# Substitutions in a minibinder against a FIMAH domain-containing protein

The target is a FIMAH domain-containing protein from Bacillaceae.

Target sequence: MLNLFEGKEVFRDPTFINASYIKTLVEQFEEDGEIVNHGVARSLQAHLDTVVRFEKLEAAKRIVKHLQRFNKLLDKHKKDGLISEDAYNTLKTCTDSLIKKWQKDCNKDLGYQVDVE

Starting binder: QSIMRRIIRALQRLEIQIRSLKRQIRVLKARREGGGGSRAIERRLTVLKRQLRRARRRERRLFLMLLQLQ

Modelled complex:
């Protein structure tokens, strides 16, 4: 992992977290049996694919809204016993961090960047 | 900042370990597919997959700690 730790840039603002990374976690959890239903994993990945598209557009409000829906799906699947406690906690922590990142940008858009258009 | 550097170093070491485990699993899977399947190969694959799962879990925990320190 030379590029991840190259130079003094080892600590980064949430460049480590995006929907693609969360997608890889869903794949790992399904492979490890912590998401036991293939349909659940595919559904979660489809939602994350939508967020990936919104990330490319830098559509902060859409990203936050869709990730909040994703969180509701995580809560439901945990309640239904379809994902493990470890998978739920990990996915939710990463999703919340991504929401926080884009909520910060969303607030900046309302205050500073509304007139940039 | 000192704590972040220690976490990053641990993640670096884990990446090396994970890469090695994935490589070993790939080699054994190829040997199995080539008709060399045996009880010893299956047992070793089970061990390596368990080690990979543990290393991935450790990596995830350290990454989450790093996210919390931002």

Every structure and binding outcome here comes from computer prediction, and none has been measured experimentally.

## Round 1: E15→F, L64→T, Q68→A

Predicted affinity is essentially unchanged, so the starting binder remains the working design. Binder E15 had no stable partner, whereas F15 lies against target E9, V10 and F11. T64 keeps leucine's contact with target T93, and position 68 stays free. The binder shifts, adding contacts with target F11 and T90 but pulling its L67 off target I17. These gains and losses may cancel.

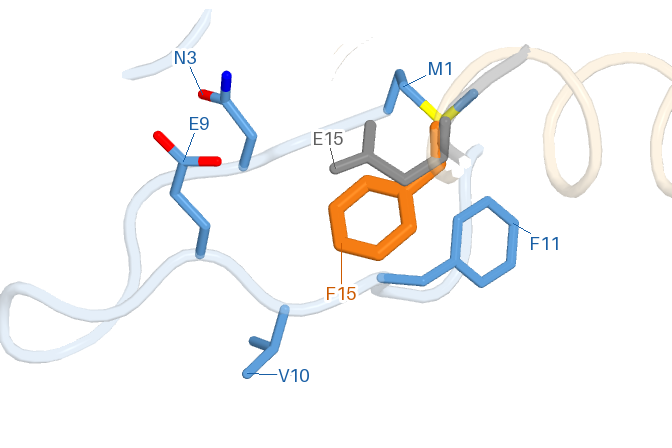
E15→F near target E9, V10 and F11, with the old binder overlaid on the new pose, the old side chain gray, the new one orange and target residues blue. Each close-up shows one of several predicted models, with close polar atoms joined by dashes; the text goes by what most predictions agree on, which may be fewer bonds.

## Round 2: E15→A, L67→F, Q70→M

This variant underperforms in silico and is dropped. Binder L67 had rested on target I17, Q70 had grazed the target's R12–F16 loop, and E15 was free. The model cannot place the variant reliably, so there are no new contacts to interpret. A rigid ring may fit poorly at 67, but that is a guess.

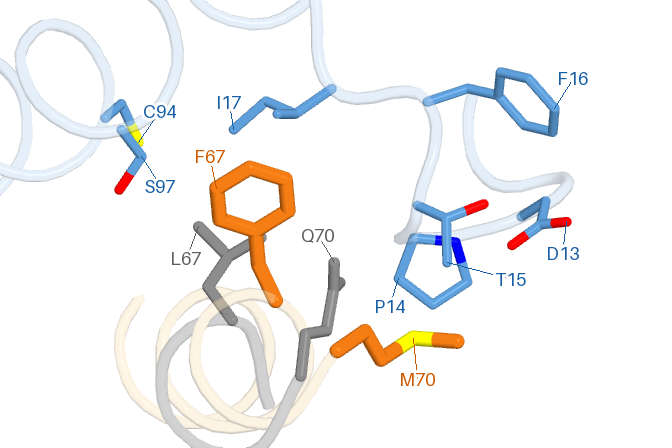
L67→F and Q70→M beside target P14, F16, I17, C94 and S97.

## Round 3: Q12→V, R56→S

Predicted affinity is much lower, and the pair is discarded. Binder Q12 only brushed target F5, but R56 lay along target Q28 and formed a salt bridge with target E31. Serine has neither the reach nor the charge for those jobs. This could explain the drop, although the new binding mode is too uncertain to tell.

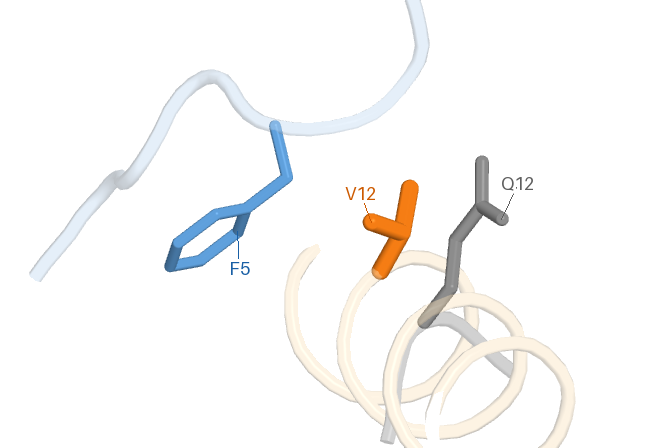
Q12→V near target F5.

## Round 4: E33→A, E59→Q, F63→V

The variant outperforms the starting binder in silico and becomes the working design. Binder V63 contacts target F16 and Y21 just as the larger phenylalanine did, and binder L67 now reaches target C94 and S97. The smaller side chain may let the binder's second helix settle more snugly.

Binder Q59 just reaches target Q28, which E59 did not, and position 33 stays out of contact. Removing two negative charges could also help near an acid-rich surface, so valine cannot take sole credit.

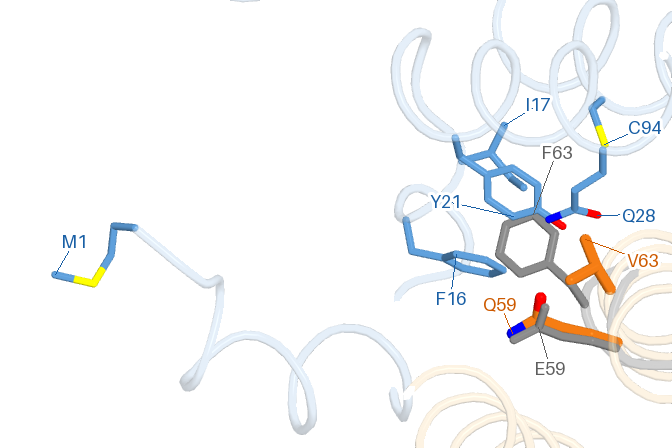
F63→V and E59→Q with target F16, I17, Y21 and Q28.

## Round 5: R19→N, L64→V

Predicted affinity is higher, and both substitutions join the working design. Binder position 19 has no lasting contact before or after. L64 had spanned target T90 and T93, while the shorter V64 touches only T90. The binder moves, and its L67 picks up T93. A compact side chain at 64 may leave room for its neighbor, though N19 could contribute indirectly.

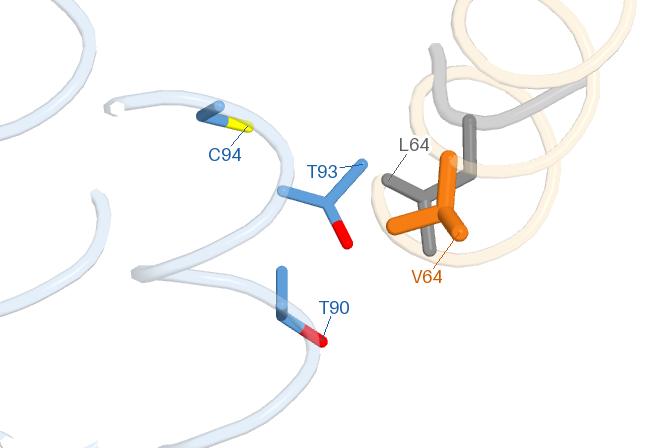
L64→V beside target T90, T93 and C94.

## Round 6: Q1→K, R53→N, V63→A

This set underperforms badly in silico and is set aside. Binder Q1 was free, R53 lay against target D32, and V63 against target Y21. Asparagine removes a positive charge beside an acid, and alanine removes nonpolar surface beside a ring. Either could be costly, but the model finds no dependable arrangement that would distinguish them.

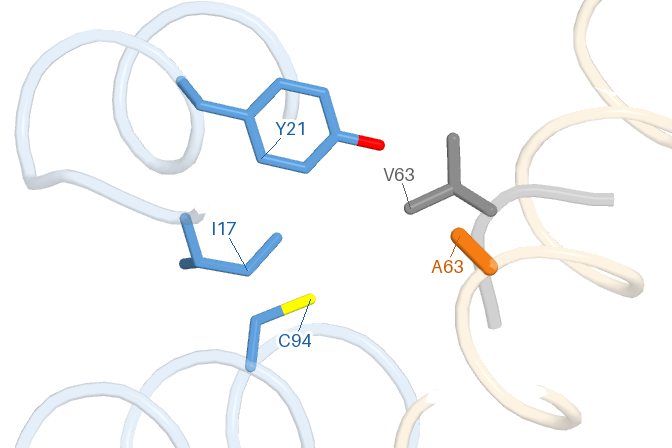
V63→A near target I17, Y21 and C94.

## Round 7: R5→E, Q12→E, R56→L

Predicted affinity rises, and this variant becomes the working design. Binder R5 and Q12, on the first helix, had no stable partners. As glutamates, both form salt bridges with target R12, and the reversal at 5 also removes a like charge from that arginine's vicinity.

On the second helix, L56 gives up arginine's bridge to target E31 but still rests on target Q28, so a positive charge is not essential there. In the shifted pose, binder R57 pairs with target D32, and binder L66 and L67 meet target F16. The gain may come from any of these changes.

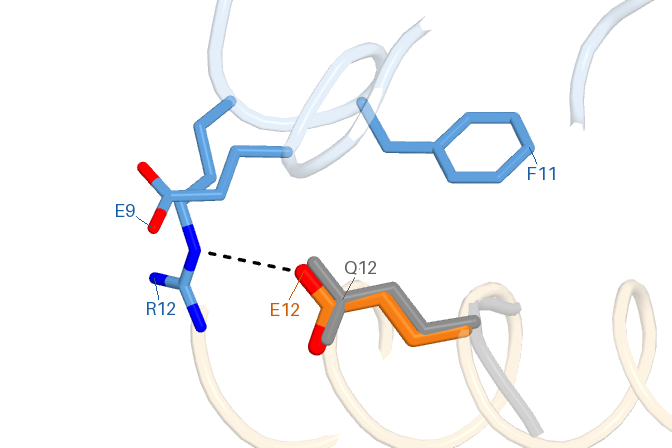
Q12→E with target E9, F11 and R12, the old binder overlaid on the new pose.

## Round 8: M4→R, A30→R, R54→A

The variant performs on a par with the working design in silico and is not adopted. Binder R4 hydrogen-bonds to the backbone of target R12, where methionine had no regular contact, and positions 30 and 54 stay free. Binder Q70 also bonds to the backbone of target P14, and binder R53 meets target E31. Such hydrogen bonds may add little because they replace bonds to water.

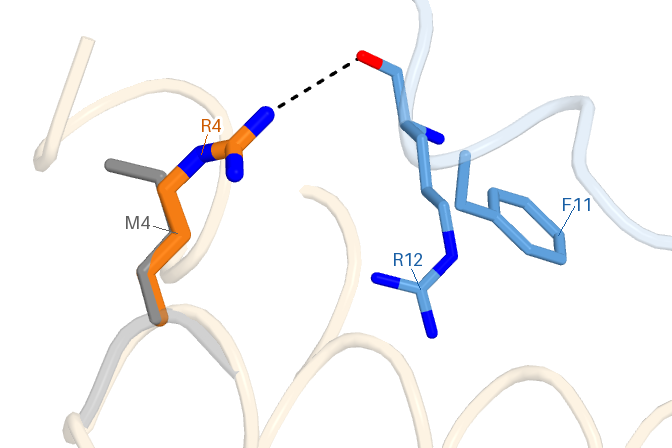
M4→R beside target F11 and R12.

## Round 9: I8→W, V63→M, Q68→L

Predicted affinity falls sharply, so the working design stands. Binder I8 sat on target F11 and R12, and tryptophan extends that footprint to D13 and P14. L68 leans on target T93 more than glutamine did. However, M63 only skims target I17 and Y21, where valine sat firmly on F16 and Y21.

The binder moves: its E5 loses target R12, its L11 leaves target F11, and its L66 slides from target F16 to P14. The added bulk seems to gain local contacts at the expense of the overall fit.

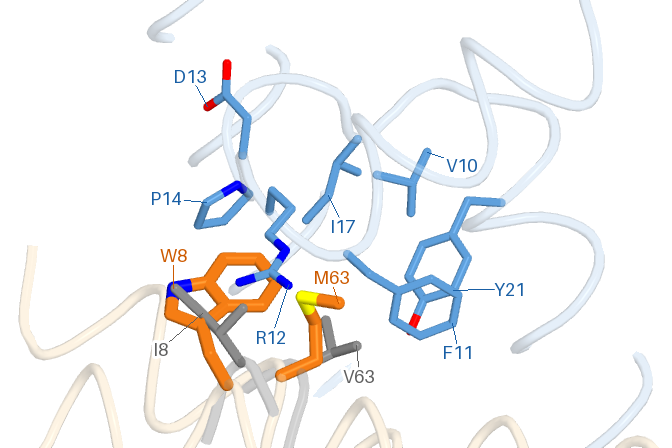
I8→W and V63→M with target F11, R12, P14, I17 and Y21.

## Round 10: E15→D, V63→A, Q68→N

These substitutions underperform in silico and are not kept. Binder E15 now lies against target F5 and hydrogen-bonds to its backbone, but the shorter aspartate only grazes F5 and F11. A63 keeps target F16 and loses Y21, while N68 stays as marginal to target T93 as glutamine was. Alanine at 63 also featured in round 6, which suggests, without proving, that it is too small.

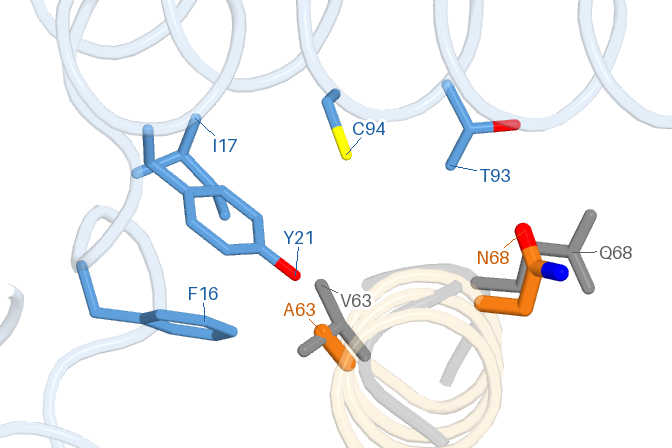
V63→A and Q68→N with target F16, Y21 and T93.

## Round 11: E15→A, V27→A, G37→S

Predicted affinity holds level, and the working design is retained. Binder A15 gives up both of glutamate's interactions with target F5, while positions 27 and 37 remain out of contact. Binder K22 gains a hydrogen bond to the backbone of target L2. Either that compensates or E15 contributes little, which would point further toward A63 in the previous round.

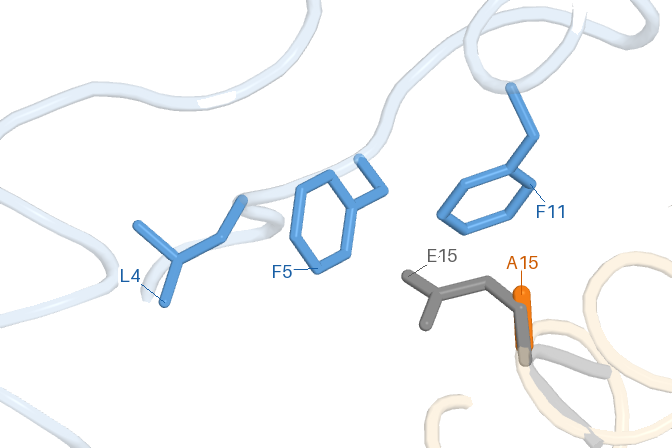
E15→A near target L4, F5 and F11.

## Round 12: A30→R, Q68→K

The pair ties with the working design in silico and is left out. Binder position 30 again finds no partner. K68 lies against target T93, which glutamine only brushed, and binder V64 also reaches T93. More contact with this threonine apparently adds little.

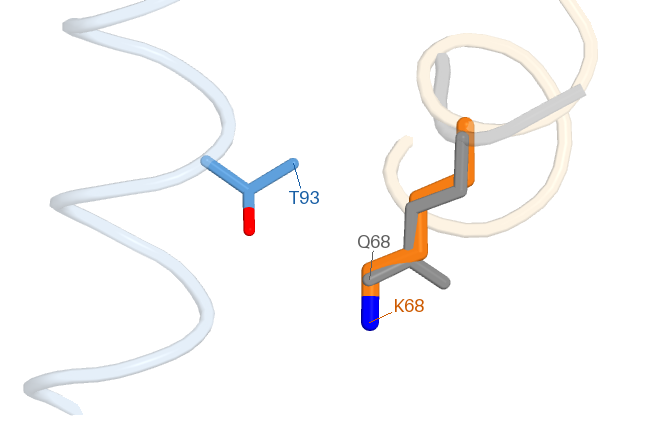
Q68→K beside target T93.

## Round 13: E12→R, L56→W, L66→M

Predicted affinity is far lower, and all three are discarded. Arginine at binder position 12 cannot pair with target R12 and finds no other partner, and binder E5 loses its bridge too. W56 covers target E31 as well as Q28, while M66 sits on target P14 instead of F16. As the pose changes, binder R57 leaves target D32 and binder V63 leaves target F16. Charge repulsion is a plausible cause, but both helices are disturbed.

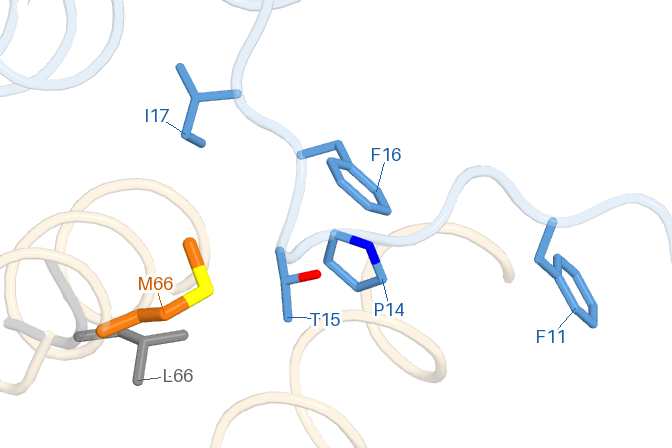
L66→M with target P14, T15, F16 and I17.

## Round 14: E12→R, L56→Y, Q59→V

This combination underperforms by a wide margin in silico and is dropped. The binder's new R12 rests on target F11, and both salt bridges to target R12 vanish again. Y56 keeps leucine's contact with target Q28. V59 meets target L4, whereas glutamine grazed target Y21, and binder L67 loses target F16. The repeated result implicates the charge reversal, although both variants also put a ring at 56.

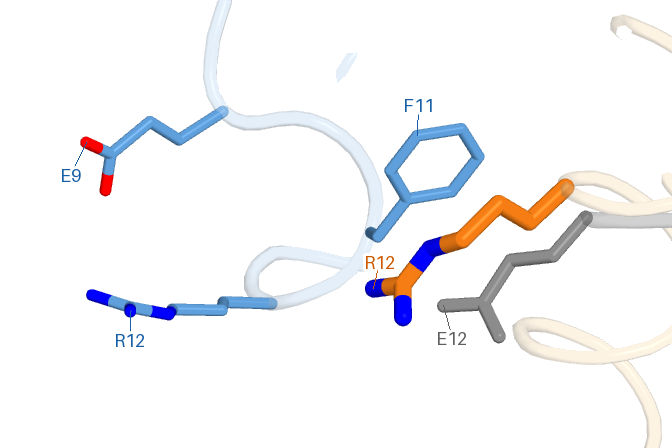
E12→R near target E9, F11 and R12.

## Round 15: E15→D, N19→Q, K22→L

Predicted affinity is about the same, so nothing is carried forward. Binder D15 loses glutamate's hydrogen bond and only skims target N3, F5 and F11. Q19 reaches target N3, where asparagine had no partner, and L22 takes over lysine's contact with target M1. Binder R53 and V64 add contacts with target E31 and T93, respectively. This stretch of the first helix appears tolerant.

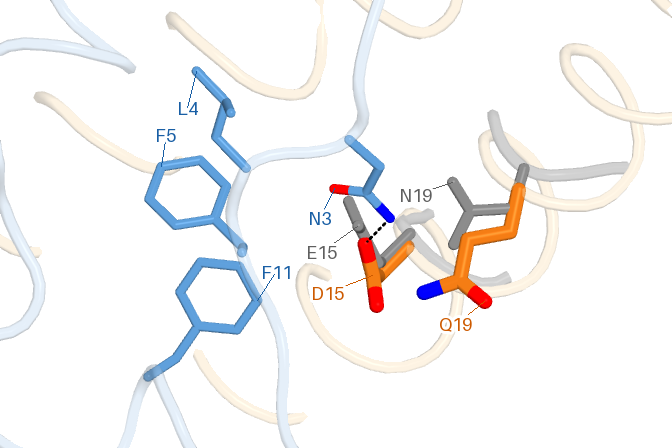
E15→D and N19→Q with target N3, F5 and F11.

## Round 16: L66→Q, Q68→R

The variant underperforms in silico, leaving the working design in place. Binder L66 lay on the ring of target F16, but polar Q66 only brushes target D13. R68 stays peripheral, grazing target N89 as well as T93. Binder L67 also loses F16, and binder E5 loses target R12. Since lysine was tolerated at 68, the missing leucine is the likelier cause.

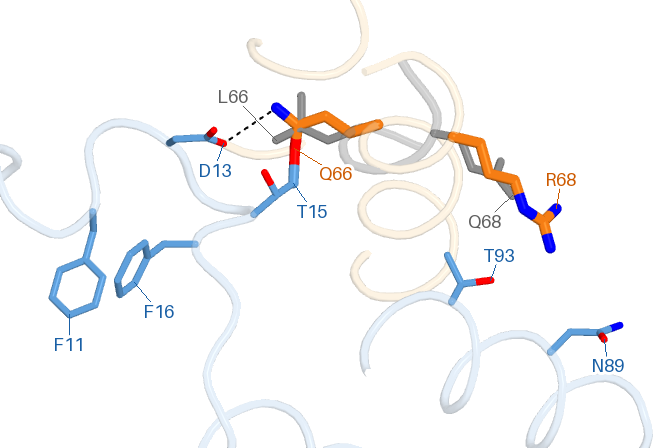
L66→Q and Q68→R with target D13, F16, N89 and T93.

## Round 17: L11→A, Q59→R, Q70→E

Predicted affinity drops steeply, and the set is not kept. Binder A11 still touches target F11, though with less surface than leucine offers. R59 lies against target F5 instead of grazing Y21, and E70 keeps glutamine's contact with target P14. The clearest loss is indirect: binder L66 and L67 both leave target F16. The contacts do not reveal which substitution causes this.

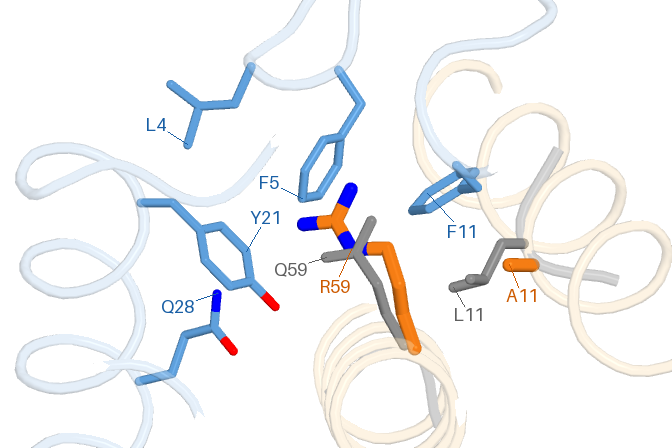
Q59→R and L11→A with target F5, F11 and Y21.

## Round 18: L11→N, E15→Y, K22→N

These changes underperform in silico and are discarded. Binder N11 stays on target F11, putting a polar amide against a nonpolar ring. Y15 keeps target F5 without glutamate's hydrogen bond, and position 22 moves from target M1 to L2. Binder E5 loses target R12, and binder L66 and L67 again leave target F16. Positions 15 and 22 have tolerated other changes, so losing L11 is the main suspect.

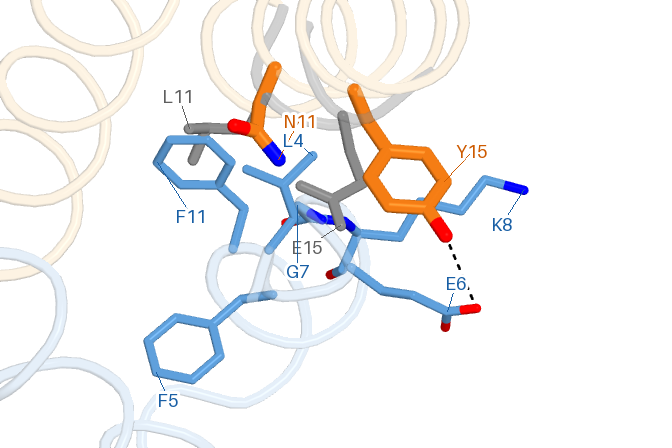
E15→Y and L11→N with target L4, F5 and F11.

## Round 19: I8→W, R9→E, E12→F

Predicted affinity is lower, and the working design stays. Binder W8 sits on target P14, abandoning isoleucine's place on F11 and R12. E9 loses arginine's faint contact with target R12, and F12 cannot replace glutamate's salt bridge. In the altered pose, binder E5, L11 and V63 lose target R12, F11 and F16, respectively. As in round 9, tryptophan may be displacing the binder, though the lost charge could matter as much.

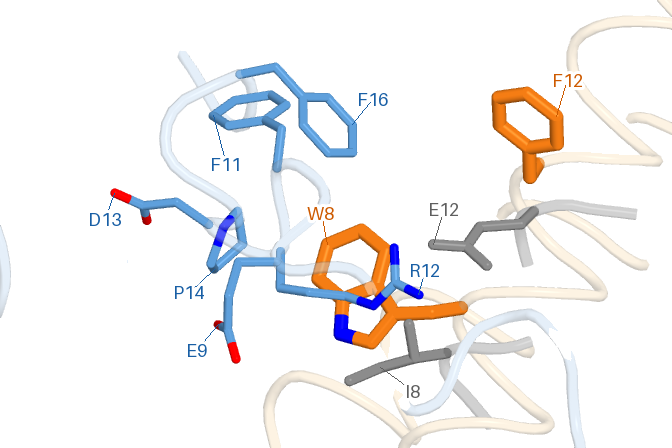
I8→W and E12→F with target F11, R12, P14 and F16.

## The final design

The best design is the one from round 7. It carries R5→E, Q12→E, R19→N, E33→A, R56→L, E59→Q, F63→V and L64→V. Its predicted affinity is far higher than the starting binder's, and its interface is modelled with confidence.

Final binder: QSIMERIIRALERLEIQINSLKRQIRVLKARRAGGGGSRAIERRLTVLKRQLRRALRRQRRLVVMLLQLQ

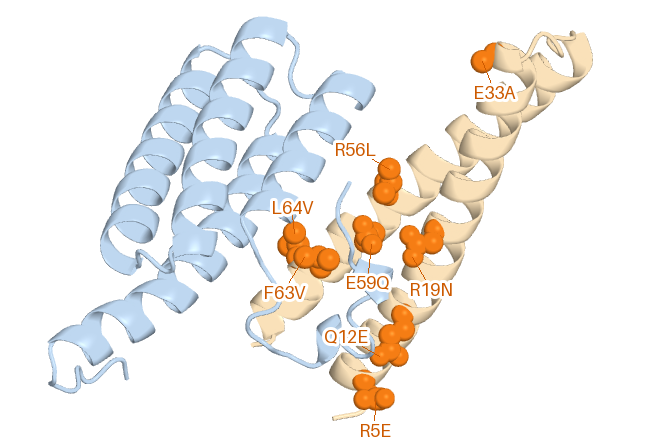
The final complex, with the target pale blue, the binder pale orange and side chains that differ from the start as orange spheres.

## What this target wants from a binder

The predictions favor medium-sized aliphatic side chains against the target's aromatic rings. Binder I8 and L11 cover target F11, while binder V63, L66 and L67 gather around target F16. V63 also meets target Y21, and L67 extends to target T93, C94 and S97. Valine suits binder position 64, against target T90, and leucine suits 56, against target Q28.

They also favor complementary charges. Binder E5 and E12 pair with target R12, and binder R53, R57 and R60 with target D32. R60, never substituted here, also bridges to target E34, hydrogen-bonds to Q28 and lies against L25, F29 and T90. Binder positions 15, 22 and 68 appear more forgiving.

The predictions argue against arginine at binder position 12, aromatic rings at 8 or 56, alanine or methionine at 63, and polar residues at 11 or 66. These are inferences, because every substitution was tested alongside others. Above all, avoid gaining a local contact at the cost of those with target R12 and F16, whose loss repeatedly accompanies lower predicted affinity.